# Side-chain replacements in a minibinder against ribonuclease VapC

The target is ribonuclease VapC from Cyanobacteriota: MYLLDTNVCIALMKGDRRAALQFNRVFPQCYTTSIVVAELYKGVFGSQQIQRNLQALEELTTYLTVESFDLTAAEEFGRIQAELKQLGRPTGEIDALIAAVARSRSAILVTNNTRHFENIAHLQLEDWLKL

The starting minibinder is: SRSMKFRFLLAFIFALRAAGFRAEDLPDPDPHKFSLVISNADGEEIGIAHATARDGRLDVELSDGGEGFAPMTDDERAAIREVIEIMKVYVAAR

Computed backbone of the complex, before any changes:
Amino acid sequence: MYLLDTNVCIALMKGDRRAALQFNRVFPQCYTTSIVVAELYKGVFGSQQIQRNLQALEELTTYLTVESFDLTAAEEFGRIQAELKQLGRPTGEIDALIAAVARSRSAILVTNNTRHFENIAHLQLEDWLKL
Amino acid sequence: SRSMKFRFLLAFIFALRAAGFRAEDLPDPDPHKFSLVISNADGEEIGIAHATARDGRLDVELSDGGEGFAPMTDDERAAIREVIEIMKVYVAAR
Repeated sequence: MYLLDTNVCIALMKGDRRAALQFNRVFPQCYTTSIVVAELYKGVFGSQQIQRNLQALEELTTYLTVESFDLTAAEEFGRIQAELKQLGRPTGEIDALIAAVARSRSAILVTNNTRHFENIAHLQLEDWLKL
Repeated sequence: SRSMKFRFLLAFIFALRAAGFRAEDLPDPDPHKFSLVISNADGEEIGIAHATARDGRLDVELSDGGEGFAPMTDDERAAIREVIEIMKVYVAAR
């Protein structure tokens, strides 16, 4: 299972060839989370082309599975935040919420910001935007 | 949860977009069929891909769309057919 982060979803919507190649490799196992979709809506309503970008986002959410942030992910978020506090290496709360969804499902988190997640134990990462 | 039809449709849309096209679905009540209206980079509709996705296979017929569509160039046709063949390979490998 592959959880797509915000920047990877944006790259797909914009026609990035690297992201499209990787998506075609594993697309039956790809999904995102409502937290990522919230960030995408924030980007849409802050953009210069709201109607065009809203149409692209609605296309994505119509066909891509969007997982809700559930109680299992909520417990995992608490564990992640406690682990990071113990290490003295806090992470942004949105990143920790996304990581919690991924780790609670034993999913690979697909992100180009691997440094944001490197201190979270037992979280598999892939960067689809590298050469 | 999404049906396999919708997973193929999204992957096809992203592959066409990466090749410089735009695609919009035409709804079909058949759970194994979908159609994509394909536009070039200028936003002109140039053709329709009619797809059947069943039994782990993707069968696609590409047409020029006829009246109201801009002519599909030989280069555009070749690029779209390359995407179709890539999609068939990925689906068959599943």

All structures and effects on binding here are a prediction model's estimates, plausible but not measured.

## The N-terminal loop and first helix

The first mutant has lysine in place of binder Arg2, which hydrogen-bonds to the target backbone at Thr61 and Thr62 and rests against Thr65. It outperforms the starting design in silico and becomes the current lead. Lys2 keeps the Thr62 bond, lies along target residues Thr62 to Thr65, and bonds to Thr65 through its own backbone. The slimmer side chain may let the two chains settle closer together.

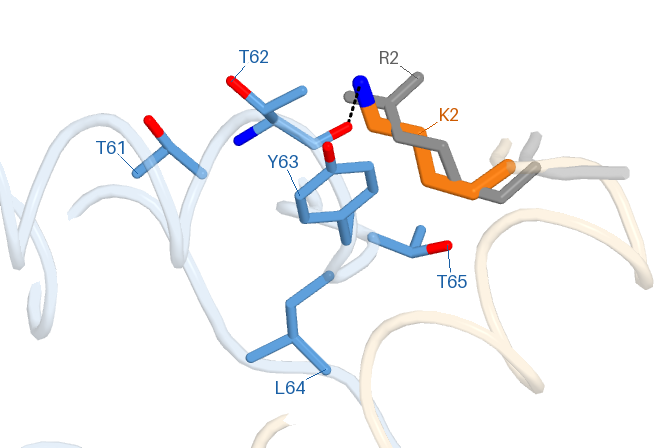
Lysine (orange) in place of Arg2 (gray), with target residues Thr61 to Thr65 (blue). In every panel, a dashed line is a polar contact in that particular model; some don't hold up in repeat predictions, and the text doesn't count them.

Next comes phenylalanine in place of Arg7, which touches target Phe27 and Pro28 and hydrogen-bonds to the Pro28 backbone. Predicted binding is far weaker than the current lead's. No reliable bound arrangement emerges, perhaps because the ring cannot supply arginine's hydrogen bond.

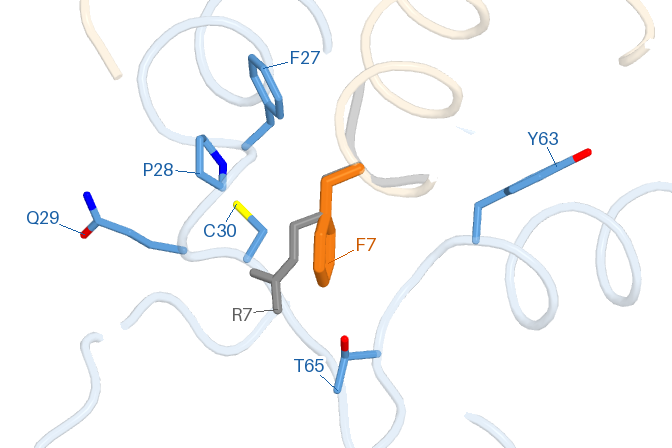
Phenylalanine in place of Arg7, overlaid on the earlier pose near target Phe27 and Pro28.

Asparagine in place of Ala15 alters a residue that only grazes target Asn24. This mutant is expected to be a much stronger binder and takes the lead. Asn15 hydrogen-bonds to Asn24, so the gain likely comes from giving that amide a polar partner.

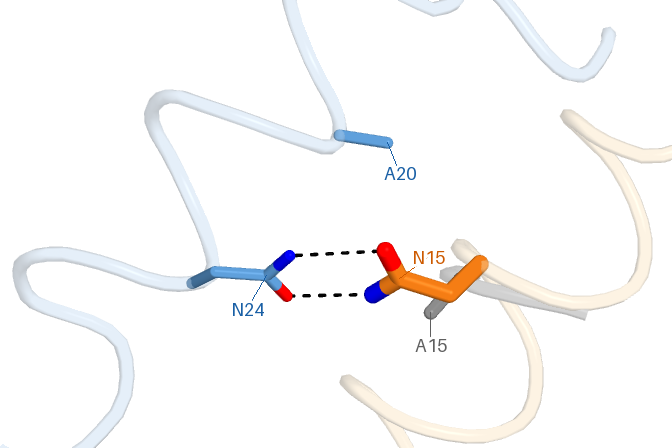
Asparagine in place of Ala15, with target Ala20 and Asn24.

## The first strand and the helix face toward Phe27 and Tyr63

Aspartate in place of Arg22 reverses a positive charge close to target Arg52. Predicted binding is essentially unchanged, and the current lead stands. The potential repulsion is gone, but Asp22 finds no lasting partner, and binder Arg17 loses its bond to the target's Met13 backbone.

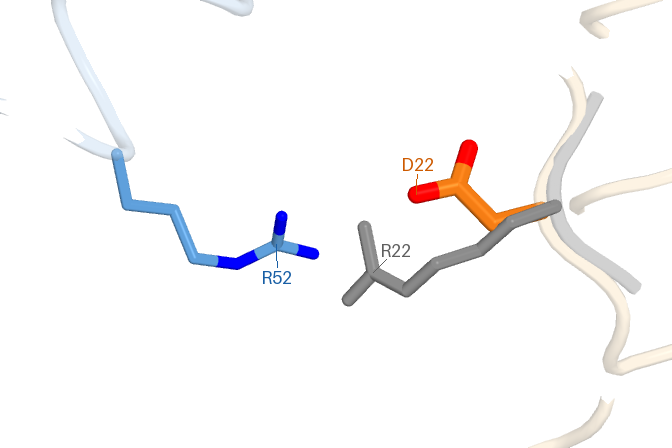
Aspartate in place of Arg22, with target Arg52.

Leucine in place of Phe8 removes a ring that leans on target Phe27. The mutant matches the current lead in silico and is not kept. Leu8 reaches the same partner, suggesting that this contact does not require an aromatic side chain.

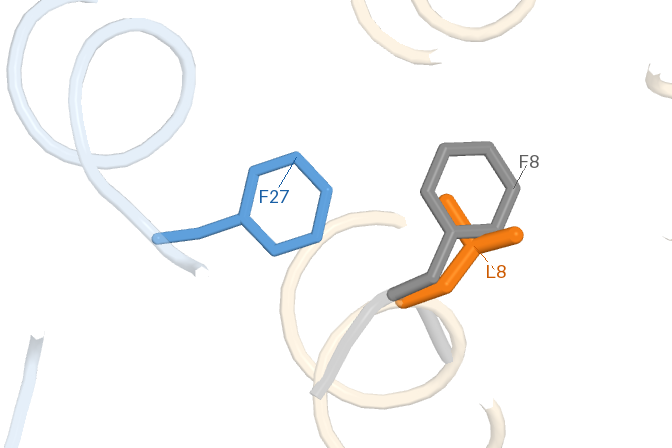
Leucine in place of Phe8, with target Phe27.

The next mutant has methionine in place of Leu10, which nestles among target Phe23, Tyr63 and Leu64. It underperforms the current lead in silico by a wide margin. Met10 touches the same residues, so the contacts do not explain the loss, though branched leucine may fit more snugly than flexible methionine.

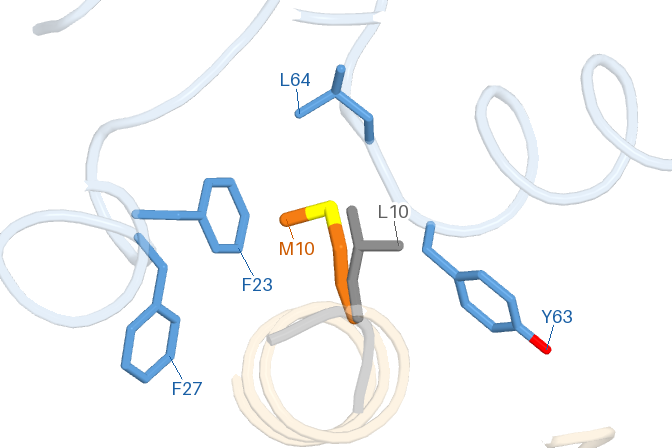
Methionine in place of Leu10, with target Phe23, Tyr63 and Leu64.

Two replacements come together: asparagine in place of Phe6, which contacts target Tyr63, and tryptophan in place of Phe8, which contacts target Phe27. Predicted binding is weaker. Both contacts persist, and binder Arg94 even gains bonds to the target backbone at Asn24 and Arg25. The cause is unclear, and neither replacement can be blamed alone.

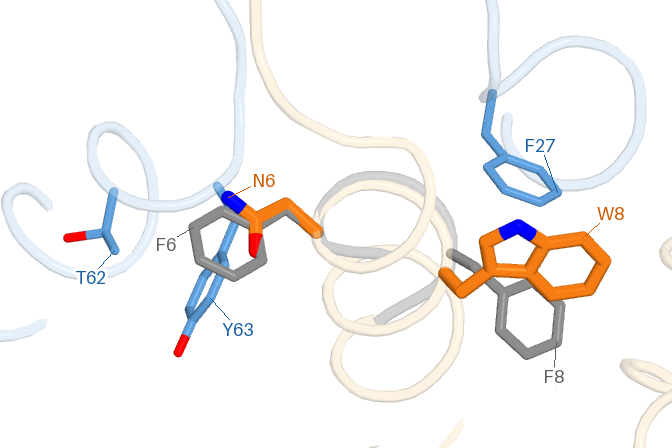
Asparagine in place of Phe6 and tryptophan in place of Phe8, with target Phe27 and Tyr63.

Aspartate in place of Phe6 now changes that neighbor of target Tyr63 on its own. The mutant is expected to be a stronger binder and becomes the current lead. Asp6 still touches Tyr63, with no new bond to account for the gain. A small, charged residue may simply suit this early part of the helix.

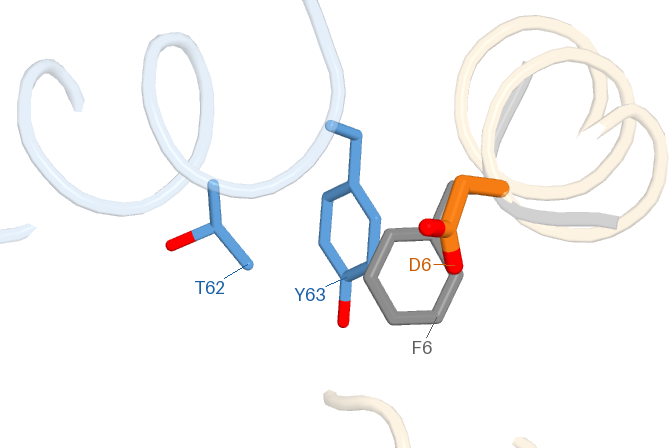
Aspartate in place of Phe6, with target Thr62 and Tyr63.

Back on the strand, valine goes in place of Arg22, which has no persistent target contact in the current lead. Predicted binding stays about the same, and arginine is retained. Val22 also finds no partner, so this position probably contributes little.

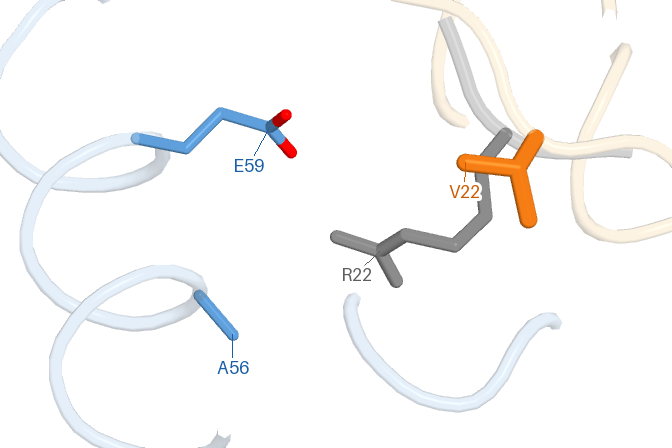
Valine in place of Arg22, with target Ala56 and Glu59.

## The middle and far end of the first helix

One mutant combines methionine in place of Leu9, beside target Tyr63, with aspartate in place of Ala18, beside the target's Arg17. It is expected to be a far weaker binder than the current lead. The complex cannot be modelled with confidence. Either added flexibility at position 9 or a charge crowded into position 18 could be responsible.

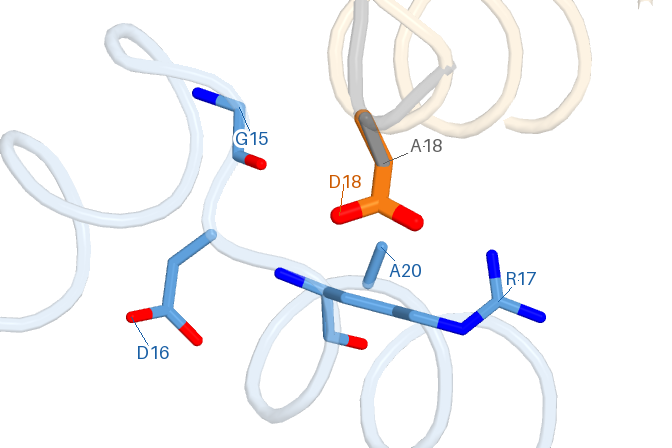
Aspartate in place of Ala18, overlaid on the earlier pose near target Gly15, Asp16 and Arg17.

Phenylalanine in place of Ala11 enlarges a side chain that meets target Phe23 and Phe27. Predicted binding is much weaker. The binder shifts: Phe11 now touches target Phe23 and Tyr63, while Lys2 loses its hold on target Thr62, Tyr63 and Leu64. The original arrangement apparently has room for a methyl group but not a ring.

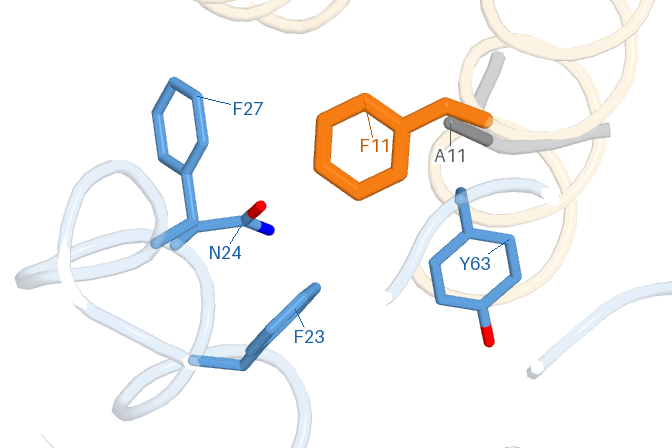
Phenylalanine in place of Ala11, with the old binder overlaid on the new pose near target Phe23, Phe27 and Tyr63.

Leucine is tried in place of binder Arg17, which lies along target Met13 to Gly15, bonds to the Met13 backbone and forms a salt bridge with Glu59. The mutant is on a par with the current lead in silico and is not carried forward. Leu17 touches only Met13, implying that arginine's polar contacts bring little net benefit, perhaps because water competes for them.

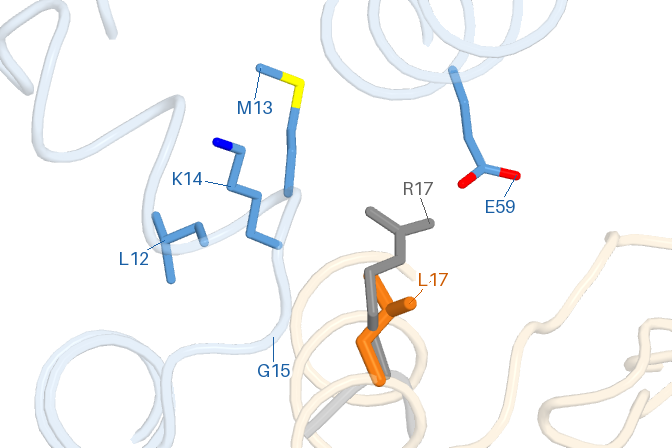
Leucine in place of binder Arg17, with target Met13, Lys14, Gly15 and Glu59.

## The flanking loops, second helix and hydrophobic center

Tyrosine in place of Lys2 changes the residue that bonds to the target's Thr62 backbone and runs alongside Tyr63 to Thr65. This mutant greatly underperforms in silico. Its placement on the target is uncertain; a rigid ring probably cannot follow the path open to flexible, positively charged lysine or arginine.

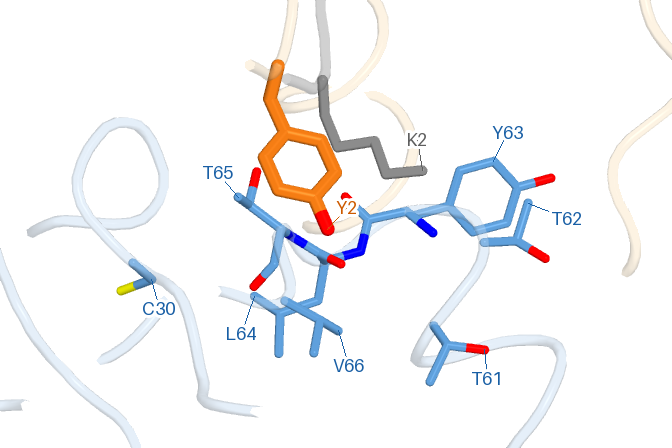
Tyrosine in place of Lys2, overlaid on the earlier pose near target Thr61 to Val66.

Isoleucine in place of Leu9, which touches target Tyr63, is paired with lysine in place of binder Pro27, a loop residue without a regular target partner. Predicted binding is stronger, and both replacements enter the current lead. Ile9 stays against Tyr63 and Lys27 hydrogen-bonds to it, while binder Arg17 loses its packing against target Met13 and Lys14. The new bond may help, but the effects of the two replacements cannot be separated.

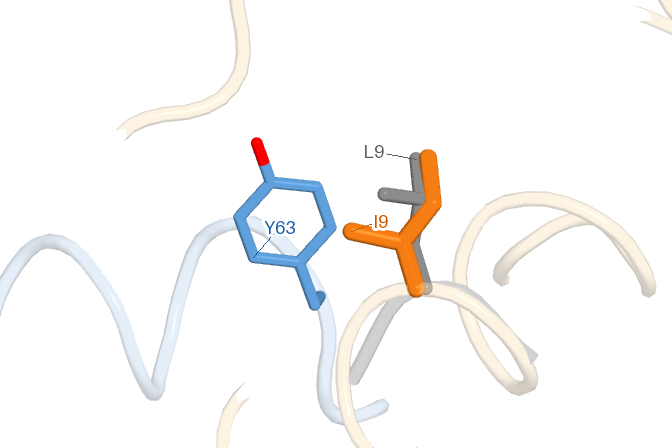
Isoleucine in place of Leu9, with target Tyr63.

Leucine in place of binder Arg17 returns, together with glutamine in place of Tyr90. Here the arginine bonds to the target's Met13 backbone and touches Gly15, while the tyrosine rests on target Asn24 and Arg25. The pair underperforms the current lead in silico. Leu17 lies along Met13 to Gly15, Gln90 bonds to the Asn24 backbone but leaves Arg25, and binder Asn15 loses its hydrogen bond to Asn24. Since Leu17 alone is neutral in an earlier lead, disturbance around Asn24 seems the likelier cause.

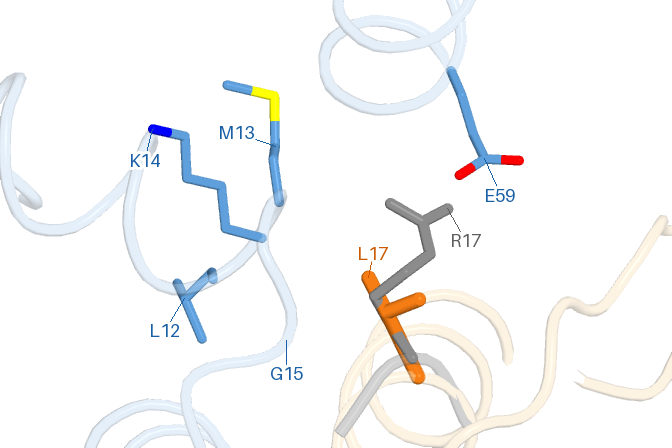
Leucine in place of binder Arg17, with target Met13, Lys14 and Gly15.

Tyrosine in place of Leu10 revisits the site formed by target Phe23, Tyr63 and Leu64. The mutant is expected to be a much weaker binder. Tyr10 trades Leu64 for target Glu59 and Leu60, and binder Ala11, Phe14 and Ala18 lose contact with target Phe23, Leu60 and Gly15, respectively. The larger side chain seems to pry the helix away.

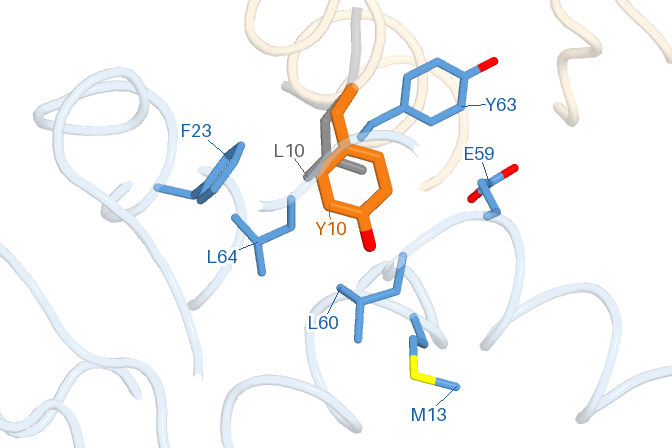
Tyrosine in place of Leu10, with target Phe23, Glu59, Leu60, Tyr63 and Leu64.

## The whole interface

The best design carries Lys2, Asp6, Ile9, Asn15 and Lys27, and its predicted binding is far stronger than the starting design's: SKSMKDRFILAFIFNLRAAGFRAEDLKDPDPHKFSLVISNADGEEIGIAHATARDGRLDVELSDGGEGFAPMTDDERAAIREVIEIMKVYVAAR

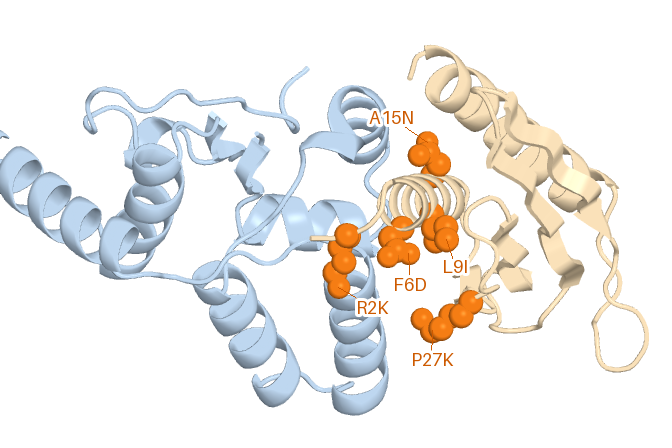
The final complex, with the target pale blue, the binder pale orange and side chains that differ from the start as orange spheres.

The predictions favor a helix fitted closely to target Phe23, Phe27 and Tyr63, with leucine at binder position 10 and a small residue at 11. Binder Phe14 extends this hydrophobic center, although no mutant tests it.

Around the center, the models prefer hydrogen-bonding side chains: Lys2 and Arg7 for the target backbone, and Asn15 for target Asn24, probably with binder Tyr90 retained nearby. Beside target Tyr63, they favor Asp6 and the combination of Ile9 with Lys27. Binder positions 8 and 17 each tolerate leucine, and position 22 accepts aspartate or valine.

The replacements to avoid, on these predictions, are aromatic rings at binder positions 2, 7, 10 and 11, methionine at 10, and the pairs Met9 with Asp18, Asn6 with Trp8, and Leu17 with Gln90.